Swaps in an antibody Fv against bacterial PurH

The starting design is an antibody Fv modelled against part of PurH, a bifunctional bacterial enzyme of purine biosynthesis. All structures and binding changes here are computed predictions, not measurements.

Target sequence: MEALIYAWKAVSVLKSNAIAIAKKDSVLGLGCGQTSRIDAVQLALWKAKKFGHDLTDSVCASDGFFPFRDCIDTLAKNGISAIIQPGGSKNDAECISACNELNIAMVFTGFRHFKH

Starting design: VH: EVQLQESGPSLVKPSQTLSLTCSVTGDSVSDGEWSWIRKFPGNKLEYMGYINYEGITNYHPSLKSRISITRDTSKNQHYLQLSSVTTEDTATYYCANLPLYYWGEGTLVTVSA VL: DIVLTQSPATLSVTPGDSVSLSCRASQSVDFDLHWYQQKSHESPRLLIKYEDRRESGIPSRFSGSGSGTDFTLSINSVETEDFGMYFCQQHFIGSYTFGGGTKLEIK

Computed backbone of the complex, before any changes:
């Protein structure tokens, strides 16, 4: 929970679409300014790996809802264990199902941060 | 559960604009992100571009001057327009969701005089 | 641009054979490599996502392996329903490309 709140605060100051990868006391990677959510996810993961961070049991925050499960599939492949996002998509149920399938915890905030 | 269906003319004359509709059921166009792909004779697939859930587009550089992807959230549809077509634009056109997990059935469009 | 090269272009086999289809990327795509099947008169169908994850509903005889630049789709004991085209596809930050395909046909 502490890491999720930390990551959520980090994405709130980024240009959309924005993703933060973090642990309890550090940001491991950030992706922002991307046209698609999945590109922001990939950018954040790429930056974290570029600096040699171990992403096992890291958490992800998203400033907007995931439009489809592909972001969750990608995060899971990289060892992310928890997600915080606004929710509010018709695809929220599919994202919940993907998280259950992949053993990822997910929290909906109900609040969107859009910085263009 | 998501279903996509392409519709539009199967024959277009050179120099005209190719216009196709993708009808989406089982998902909301406004909550999703949507792609267009085409398959040429000879089985070559080309990714054409997408529209995100804010209505912002990203196009393949080779098509950027001729392509337009738009949506109508009230009709739950998104659209492809490709201007100034030639016989080289003859292909089967597919709509899909952005990650290409769900595809429409495809529609063959022939460009011929 | 990333180029995906699939080989062989055509693979002729008898049902029951086990086969491997190759996809080579012109530069590393990490594990962001996906496999699709397309039978005659059908749309592409996702088989394997993220190099080795079988999509729901795909038979266990399909498996993916590889990393970086060198990827393989394996079909253990080909069934008659498996004949058709197979494409690899990659996505990395705004770039979507497909391989040229491998046709799997009956011998």

H: and L: mark the binder's heavy and light chains, and unprefixed residues are the target's. Numbering is sequential along each chain.

The heavy chain lies mostly over target loops, around Thr35, Phe65, Pro67, Phe68 and Lys90. The light chain faces helices: CDR-L3 meets Ile38, Asp39, Gln42 and Trp46, while CDR-L2 covers Asp73, Thr74 and Lys77. Each mutant is built on and compared with the parent, the best design so far.

The first mutant has lysine in place of H:Tyr50 and phenylalanine in place of L:Asp52. Per the model, this probably lowers affinity sharply. In the parent, the tyrosine rests against Thr35 and Ser36, and the aspartate forms a salt bridge with Lys77. The mutant cannot be placed reliably, so its contacts are unknown.

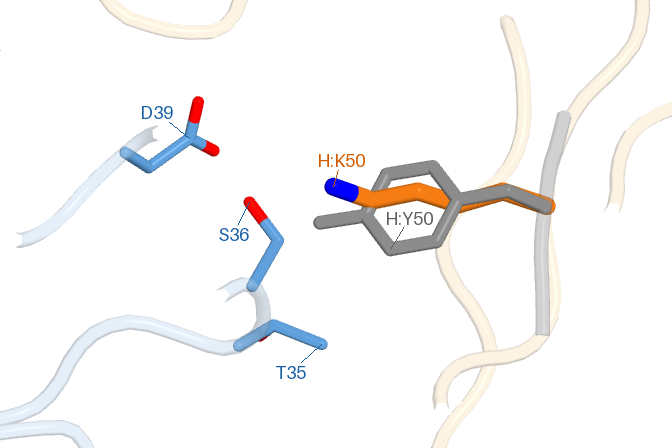
Lysine in place of H:Tyr50, overlaid on the parent's pose near Thr35, Ser36 and Asp39, with the old side chain gray, the new orange and target residues blue. These views use one predicted model apiece and draw its polar contacts as dashes; the text follows the consensus of the predictions, so the two can differ.

For tyrosine in place of L:Phe31 and methionine in place of L:Tyr50, the predicted change is an increase in binding. L:Tyr31 stays against Lys77 but leaves Asn78. The methionine still covers Asp73, Thr74 and Lys77, without the old hydrogen bonds. L:Glu51 gains a salt bridge to Lys77, and Gln42 trades a hydrogen bond with L:His91 for one with L:Asp32. The flexible methionine may let its neighbours settle, though neither swap is isolated. This becomes the parent.

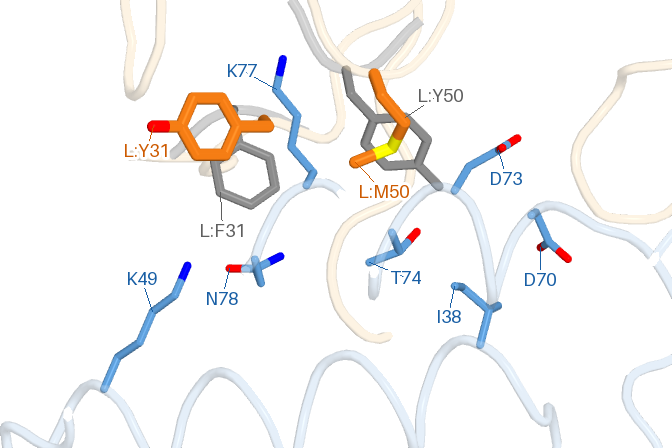
Methionine in place of L:Tyr50 and tyrosine in place of L:Phe31, near Asp73, Thr74, Lys77 and Asn78.

For the mutant with tyrosine in place of H:Gly32 and arginine in place of L:Lys49, modelled binding deteriorates greatly. The tyrosine adds contact with Phe68, and arginine, like lysine, pairs with Asp73 while close to the positive Arg69. Heavy-chain contacts with Lys90 and Arg37 disappear, perhaps because a ring replacing glycine displaces the loops.

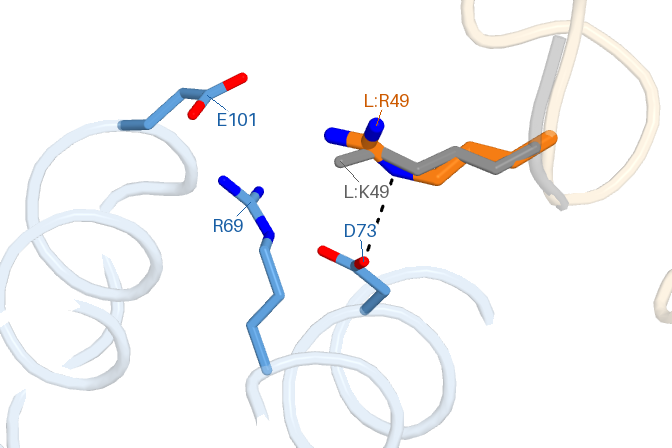
Arginine in place of L:Lys49, near Arg69 and Asp73.

With asparagine in place of L:Asp32, predicted binding improves. Both residues hydrogen-bond to Gln42, so the benefit may come from keeping that bond without the cost of burying a charge. L:Arg53 also moves away from the like charge of Lys77. The swap is carried forward.

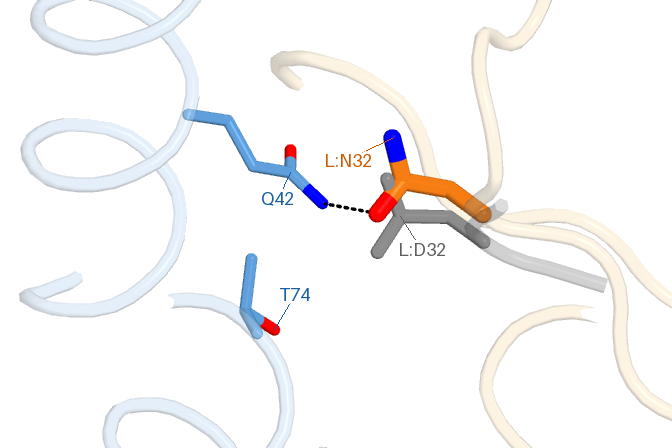
Asparagine in place of L:Asp32, near Gln42 and Thr74.

Per the model, aspartate in place of H:Tyr53 plus tyrosine in place of L:Arg53 probably lowers affinity steeply. The parent's H:Tyr53 hydrogen-bonds to Arg37 and lies against Phe65 and Pro67, while L:Arg53 touches Leu102. No dependable structure emerges to explain the drop, and the parent stays.

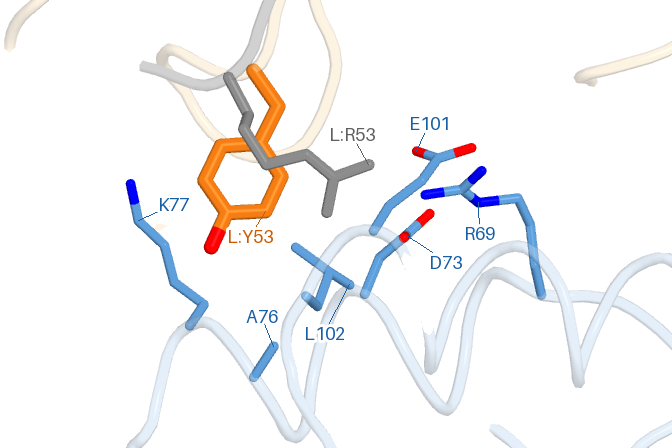
Tyrosine in place of L:Arg53, near Asp73, Lys77 and Leu102.

For asparagine in place of H:Glu33 and leucine in place of H:Tyr102, the computed change is a decrease in binding. The glutamate sat against Pro67, whereas the shorter asparagine only grazes it and Ser36. Leucine keeps the Phe68 contact, but H:Tyr101 leaves Arg69. New hydrogen bonds elsewhere to Thr35 and Asn17 apparently do not repay the looser packing.

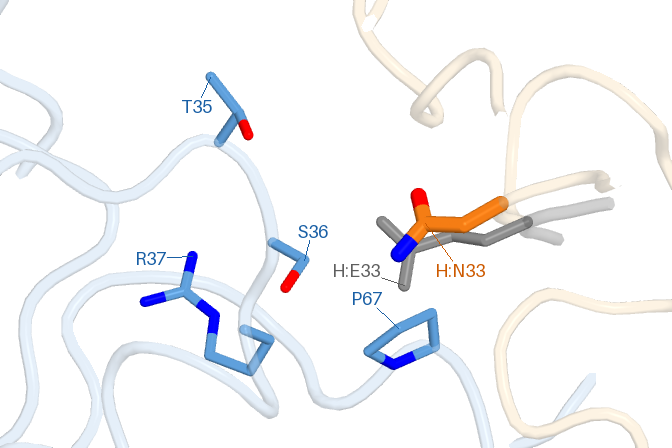
Asparagine in place of H:Glu33, near Ser36 and Pro67.

For the mutant with glutamate in place of H:Tyr101, binding is expected to deteriorate. The tyrosine spans Phe68, Arg69 and Asp70 and hydrogen-bonds to Asp73. Glutamate makes no lasting contact, plausibly because it lacks the ring and brings negative charge toward two aspartates. CDR-H1 also loses contacts with Lys90 and Asn91.

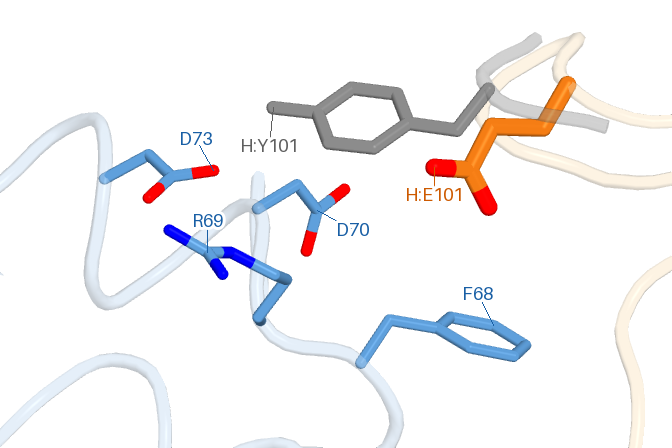
Glutamate in place of H:Tyr101, near Phe68, Arg69, Asp70 and Asp73.

With glutamine in place of H:Ser28 and valine in place of H:Ile56, predicted binding holds about steady. The new residues touch Lys90 and Thr35 respectively, as the old ones did, which suggests some tolerance of size. The parent is retained.

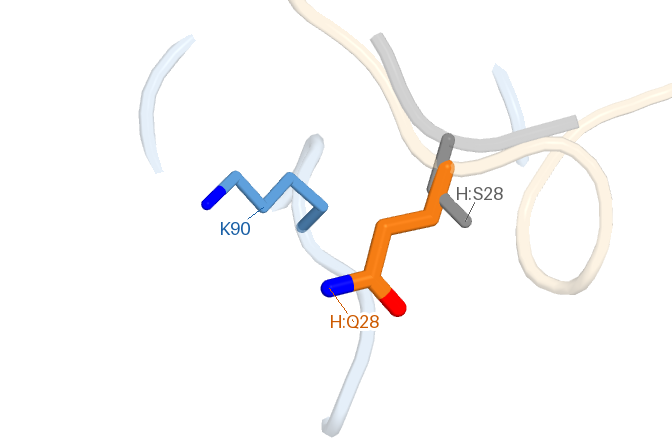
Glutamine in place of H:Ser28, near Lys90.

Per the model, tryptophan in place of L:Asp30 plus phenylalanine in place of L:Arg53 probably lowers affinity a great deal. Tryptophan gives up a salt bridge with the target's Lys49 to lie against it, Leu45 and Trp46. Position 53 shifts from Leu102 to Lys77, and L:Ile93 loses Trp46. The added aromatic surface seems a poor exchange for the charge pair and existing packing.

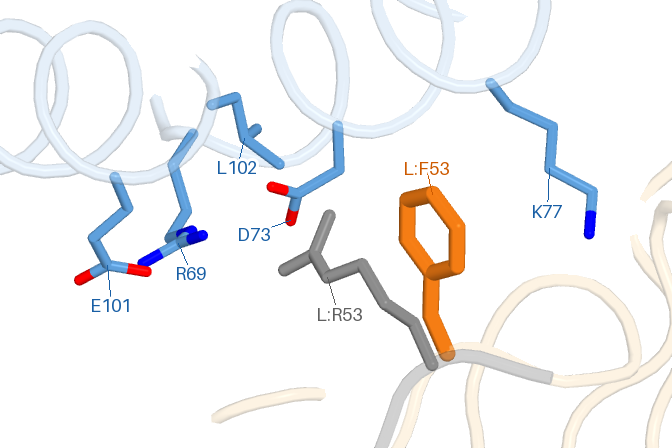
Phenylalanine in place of L:Arg53, near Asp73, Lys77 and Leu102.

For glutamate in place of L:Tyr31 and aspartate in place of L:Glu51, the prediction is a decrease in binding. Position 31 still touches Lys77, but position 51 loses its salt bridge to that lysine, presumably because aspartate is one carbon shorter. L:Ile93 again leaves Trp46. Either swap could contribute.

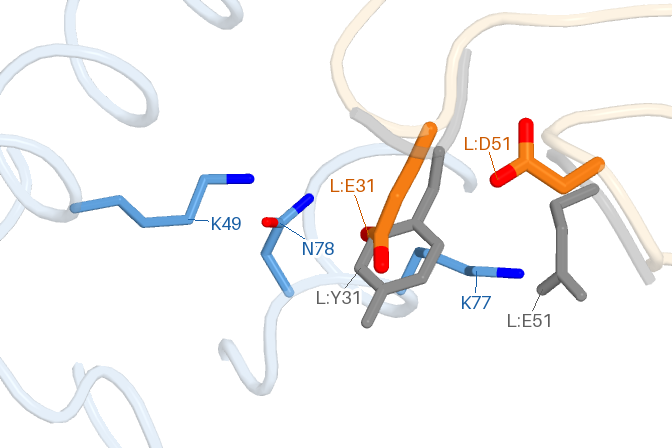
Glutamate in place of L:Tyr31 and aspartate in place of L:Glu51, near the target's Lys49, Lys77 and Asn78.

For the mutant with asparagine in place of H:Ser28 and leucine in place of L:Asp52, modelled binding deteriorates severely. The old residues met Lys90 and Lys77 respectively, and the new complex is too uncertain to interpret. As in the first mutant, a hydrophobic residue replaces L:Asp52, hinting that its salt bridge matters, though each case includes another swap.

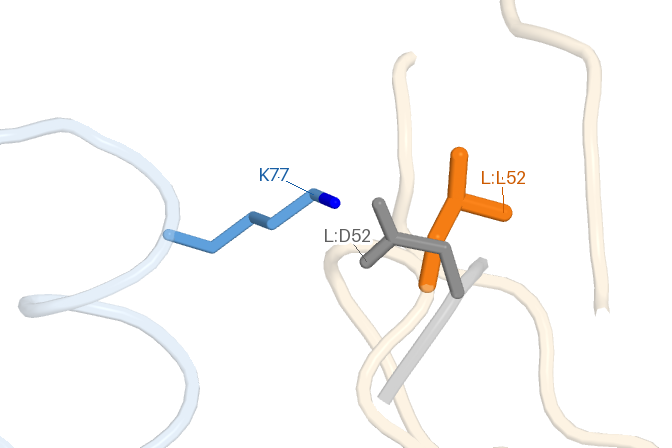
Leucine in place of L:Asp52, overlaid on the parent's pose near Lys77.

With arginine in place of H:Pro99, computed binding is about unchanged. Arginine keeps proline's contacts with Phe68 and Asp70, reaches Ile38 and adds a salt bridge to Asp70. CDR-H1 gains a salt bridge to Lys90 but loses hydrogen bonds to Lys90 and Asn91. Gains and losses may cancel, and the swap is not kept.

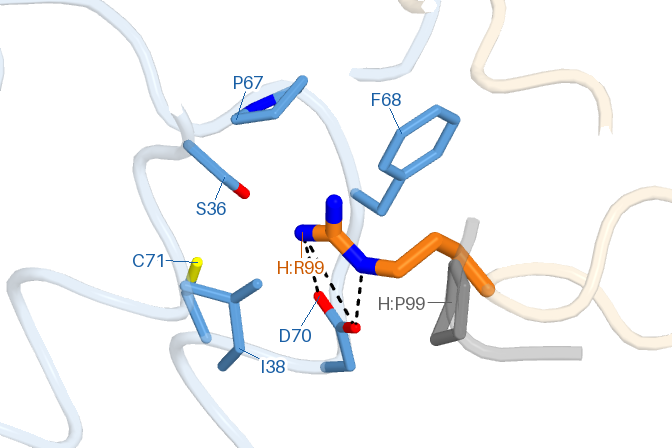
Arginine in place of H:Pro99, near Ile38, Phe68 and Asp70.

Per the model, aspartate in place of both H:Tyr53 and L:Asn32 probably lowers affinity sharply. H:Asp53 retains none of the ring's contacts with Arg37, Phe65 and Pro67. L:Asp32 still bonds to Gln42 but restores the charge whose removal was favored earlier. That reversal likely contributes, although the two effects are not separated.

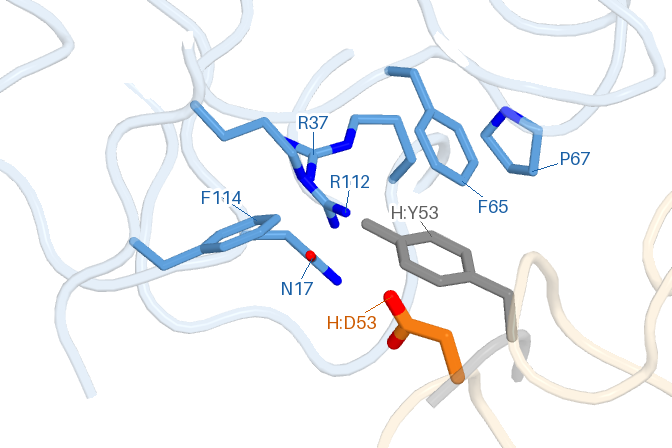
Aspartate in place of H:Tyr53, near Arg37, Phe65 and Pro67.

For isoleucine in place of L:Asn32 and aspartate in place of L:Glu51, the predicted change is a large decrease in binding. Isoleucine's side chain cannot hydrogen-bond and merely brushes Gln42 and Thr74. The aspartate hardly reaches Lys77, leaving no salt bridge. Losing both polar links plausibly explains the drop.

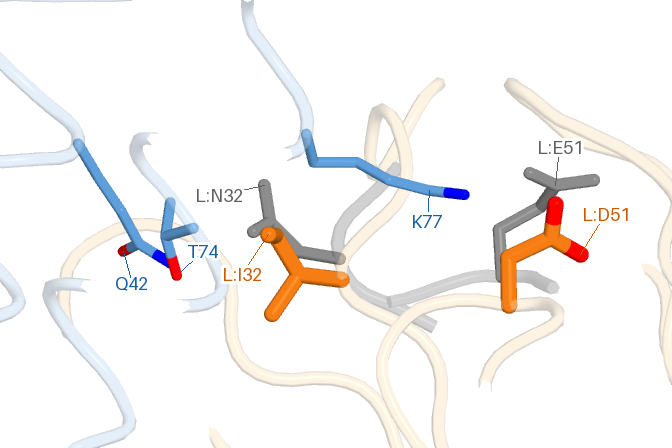
Isoleucine in place of L:Asn32 and aspartate in place of L:Glu51, near Gln42, Thr74 and Lys77.

For the mutant with tyrosine in place of H:Asn52 and glutamine in place of L:His91, binding is expected to deteriorate greatly. Tyrosine exchanges a hydrogen bond to the Thr35 backbone for contact with Ser36. Glutamine keeps the backbone bond to Gln42 but loses histidine's Ile38 packing and Asp39 hydrogen bond. H:Tyr53 also releases Arg37, so the cost may be spread over both chains.

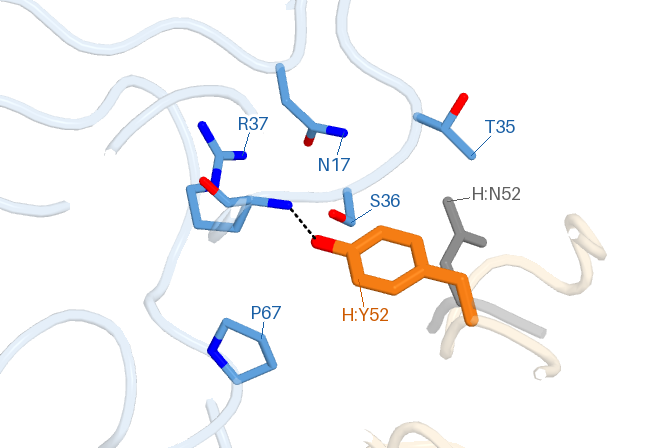
Tyrosine in place of H:Asn52, near Thr35, Ser36 and Arg37.

With aspartate in place of H:Tyr53 and glycine in place of H:Leu98, predicted binding improves. H:Asp53 again gives up the ring's contacts. The leucine only skimmed Ser36 and Ile38, and glycine scarcely meets Phe68, but the neighbours rearrange: H:Trp34 now lies against Phe68, H:Asp31 meets Phe65, and H:Glu33 moves from Pro67 to Ser36. Removing the leucine may make room for this fit, though glycine is never tested alone. Both swaps enter the parent.

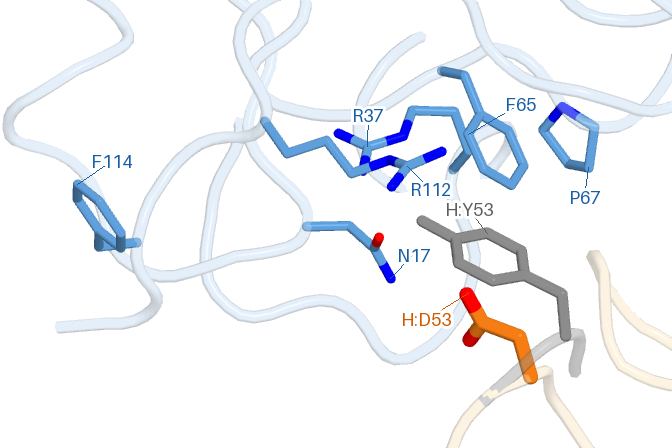
Aspartate in place of H:Tyr53, near Asn17, Arg37, Phe65 and Pro67.

Per the model, serine in place of L:His91 probably lowers affinity steeply. Serine loses Ile38 and Asp39 and only grazes Gln42. L:Phe92 also leaves Trp46, and L:Ile93 loses Leu43 and its backbone bond to Gln42. This single swap suggests that histidine holds much of CDR-L3 in position. The parent stands.

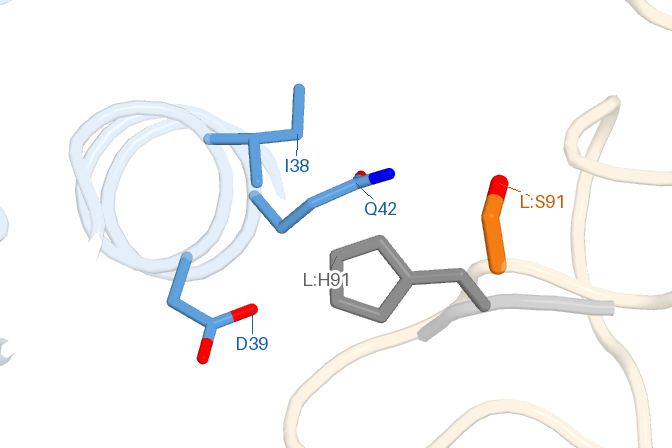
Serine in place of L:His91, near Ile38, Asp39 and Gln42.

The best design carries H:Asp53, H:Gly98, L:Tyr31, L:Asn32 and L:Met50. It is predicted to bind far better than the start, with a confidently modelled interface.

Final design: VH: EVQLQESGPSLVKPSQTLSLTCSVTGDSVSDGEWSWIRKFPGNKLEYMGYINDEGITNYHPSLKSRISITRDTSKNQHYLQLSSVTTEDTATYYCANGPLYYWGEGTLVTVSA VL: DIVLTQSPATLSVTPGDSVSLSCRASQSVDYNLHWYQQKSHESPRLLIKMEDRRESGIPSRFSGSGSGTDFTLSINSVETEDFGMYFCQQHFIGSYTFGGGTKLEIK

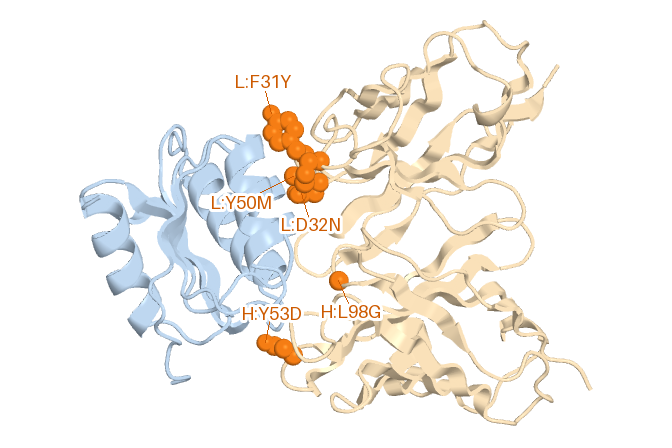
The final complex, with the target pale blue, the binder pale orange and side chains that differ from the start as orange spheres.

On the light chain, the predictions favor histidine at L:91 against Ile38 and Asp39, and a neutral hydrogen-bonding amide at L:32 facing Gln42. Single swaps support both. Paired swaps point, less firmly, to surrounding Lys77 with a long acid at L:51, aspartate at L:52, and packing from L:Tyr31 and L:Met50, and to keeping L:Asp30 opposite the target's Lys49.

On the heavy chain, they favor tyrosine at H:101 beside Asp70 and Asp73, and more tentatively H:Asn52 at the Thr35 backbone and nonpolar packing around Phe68. The ring at H:53 is dispensable, at least alongside glycine at H:98. The predictions disfavor shrinking L:His91 to serine, putting an acid at H:101 or L:32, and combinations that shorten salt-bridging acids or replace them with hydrophobic side chains.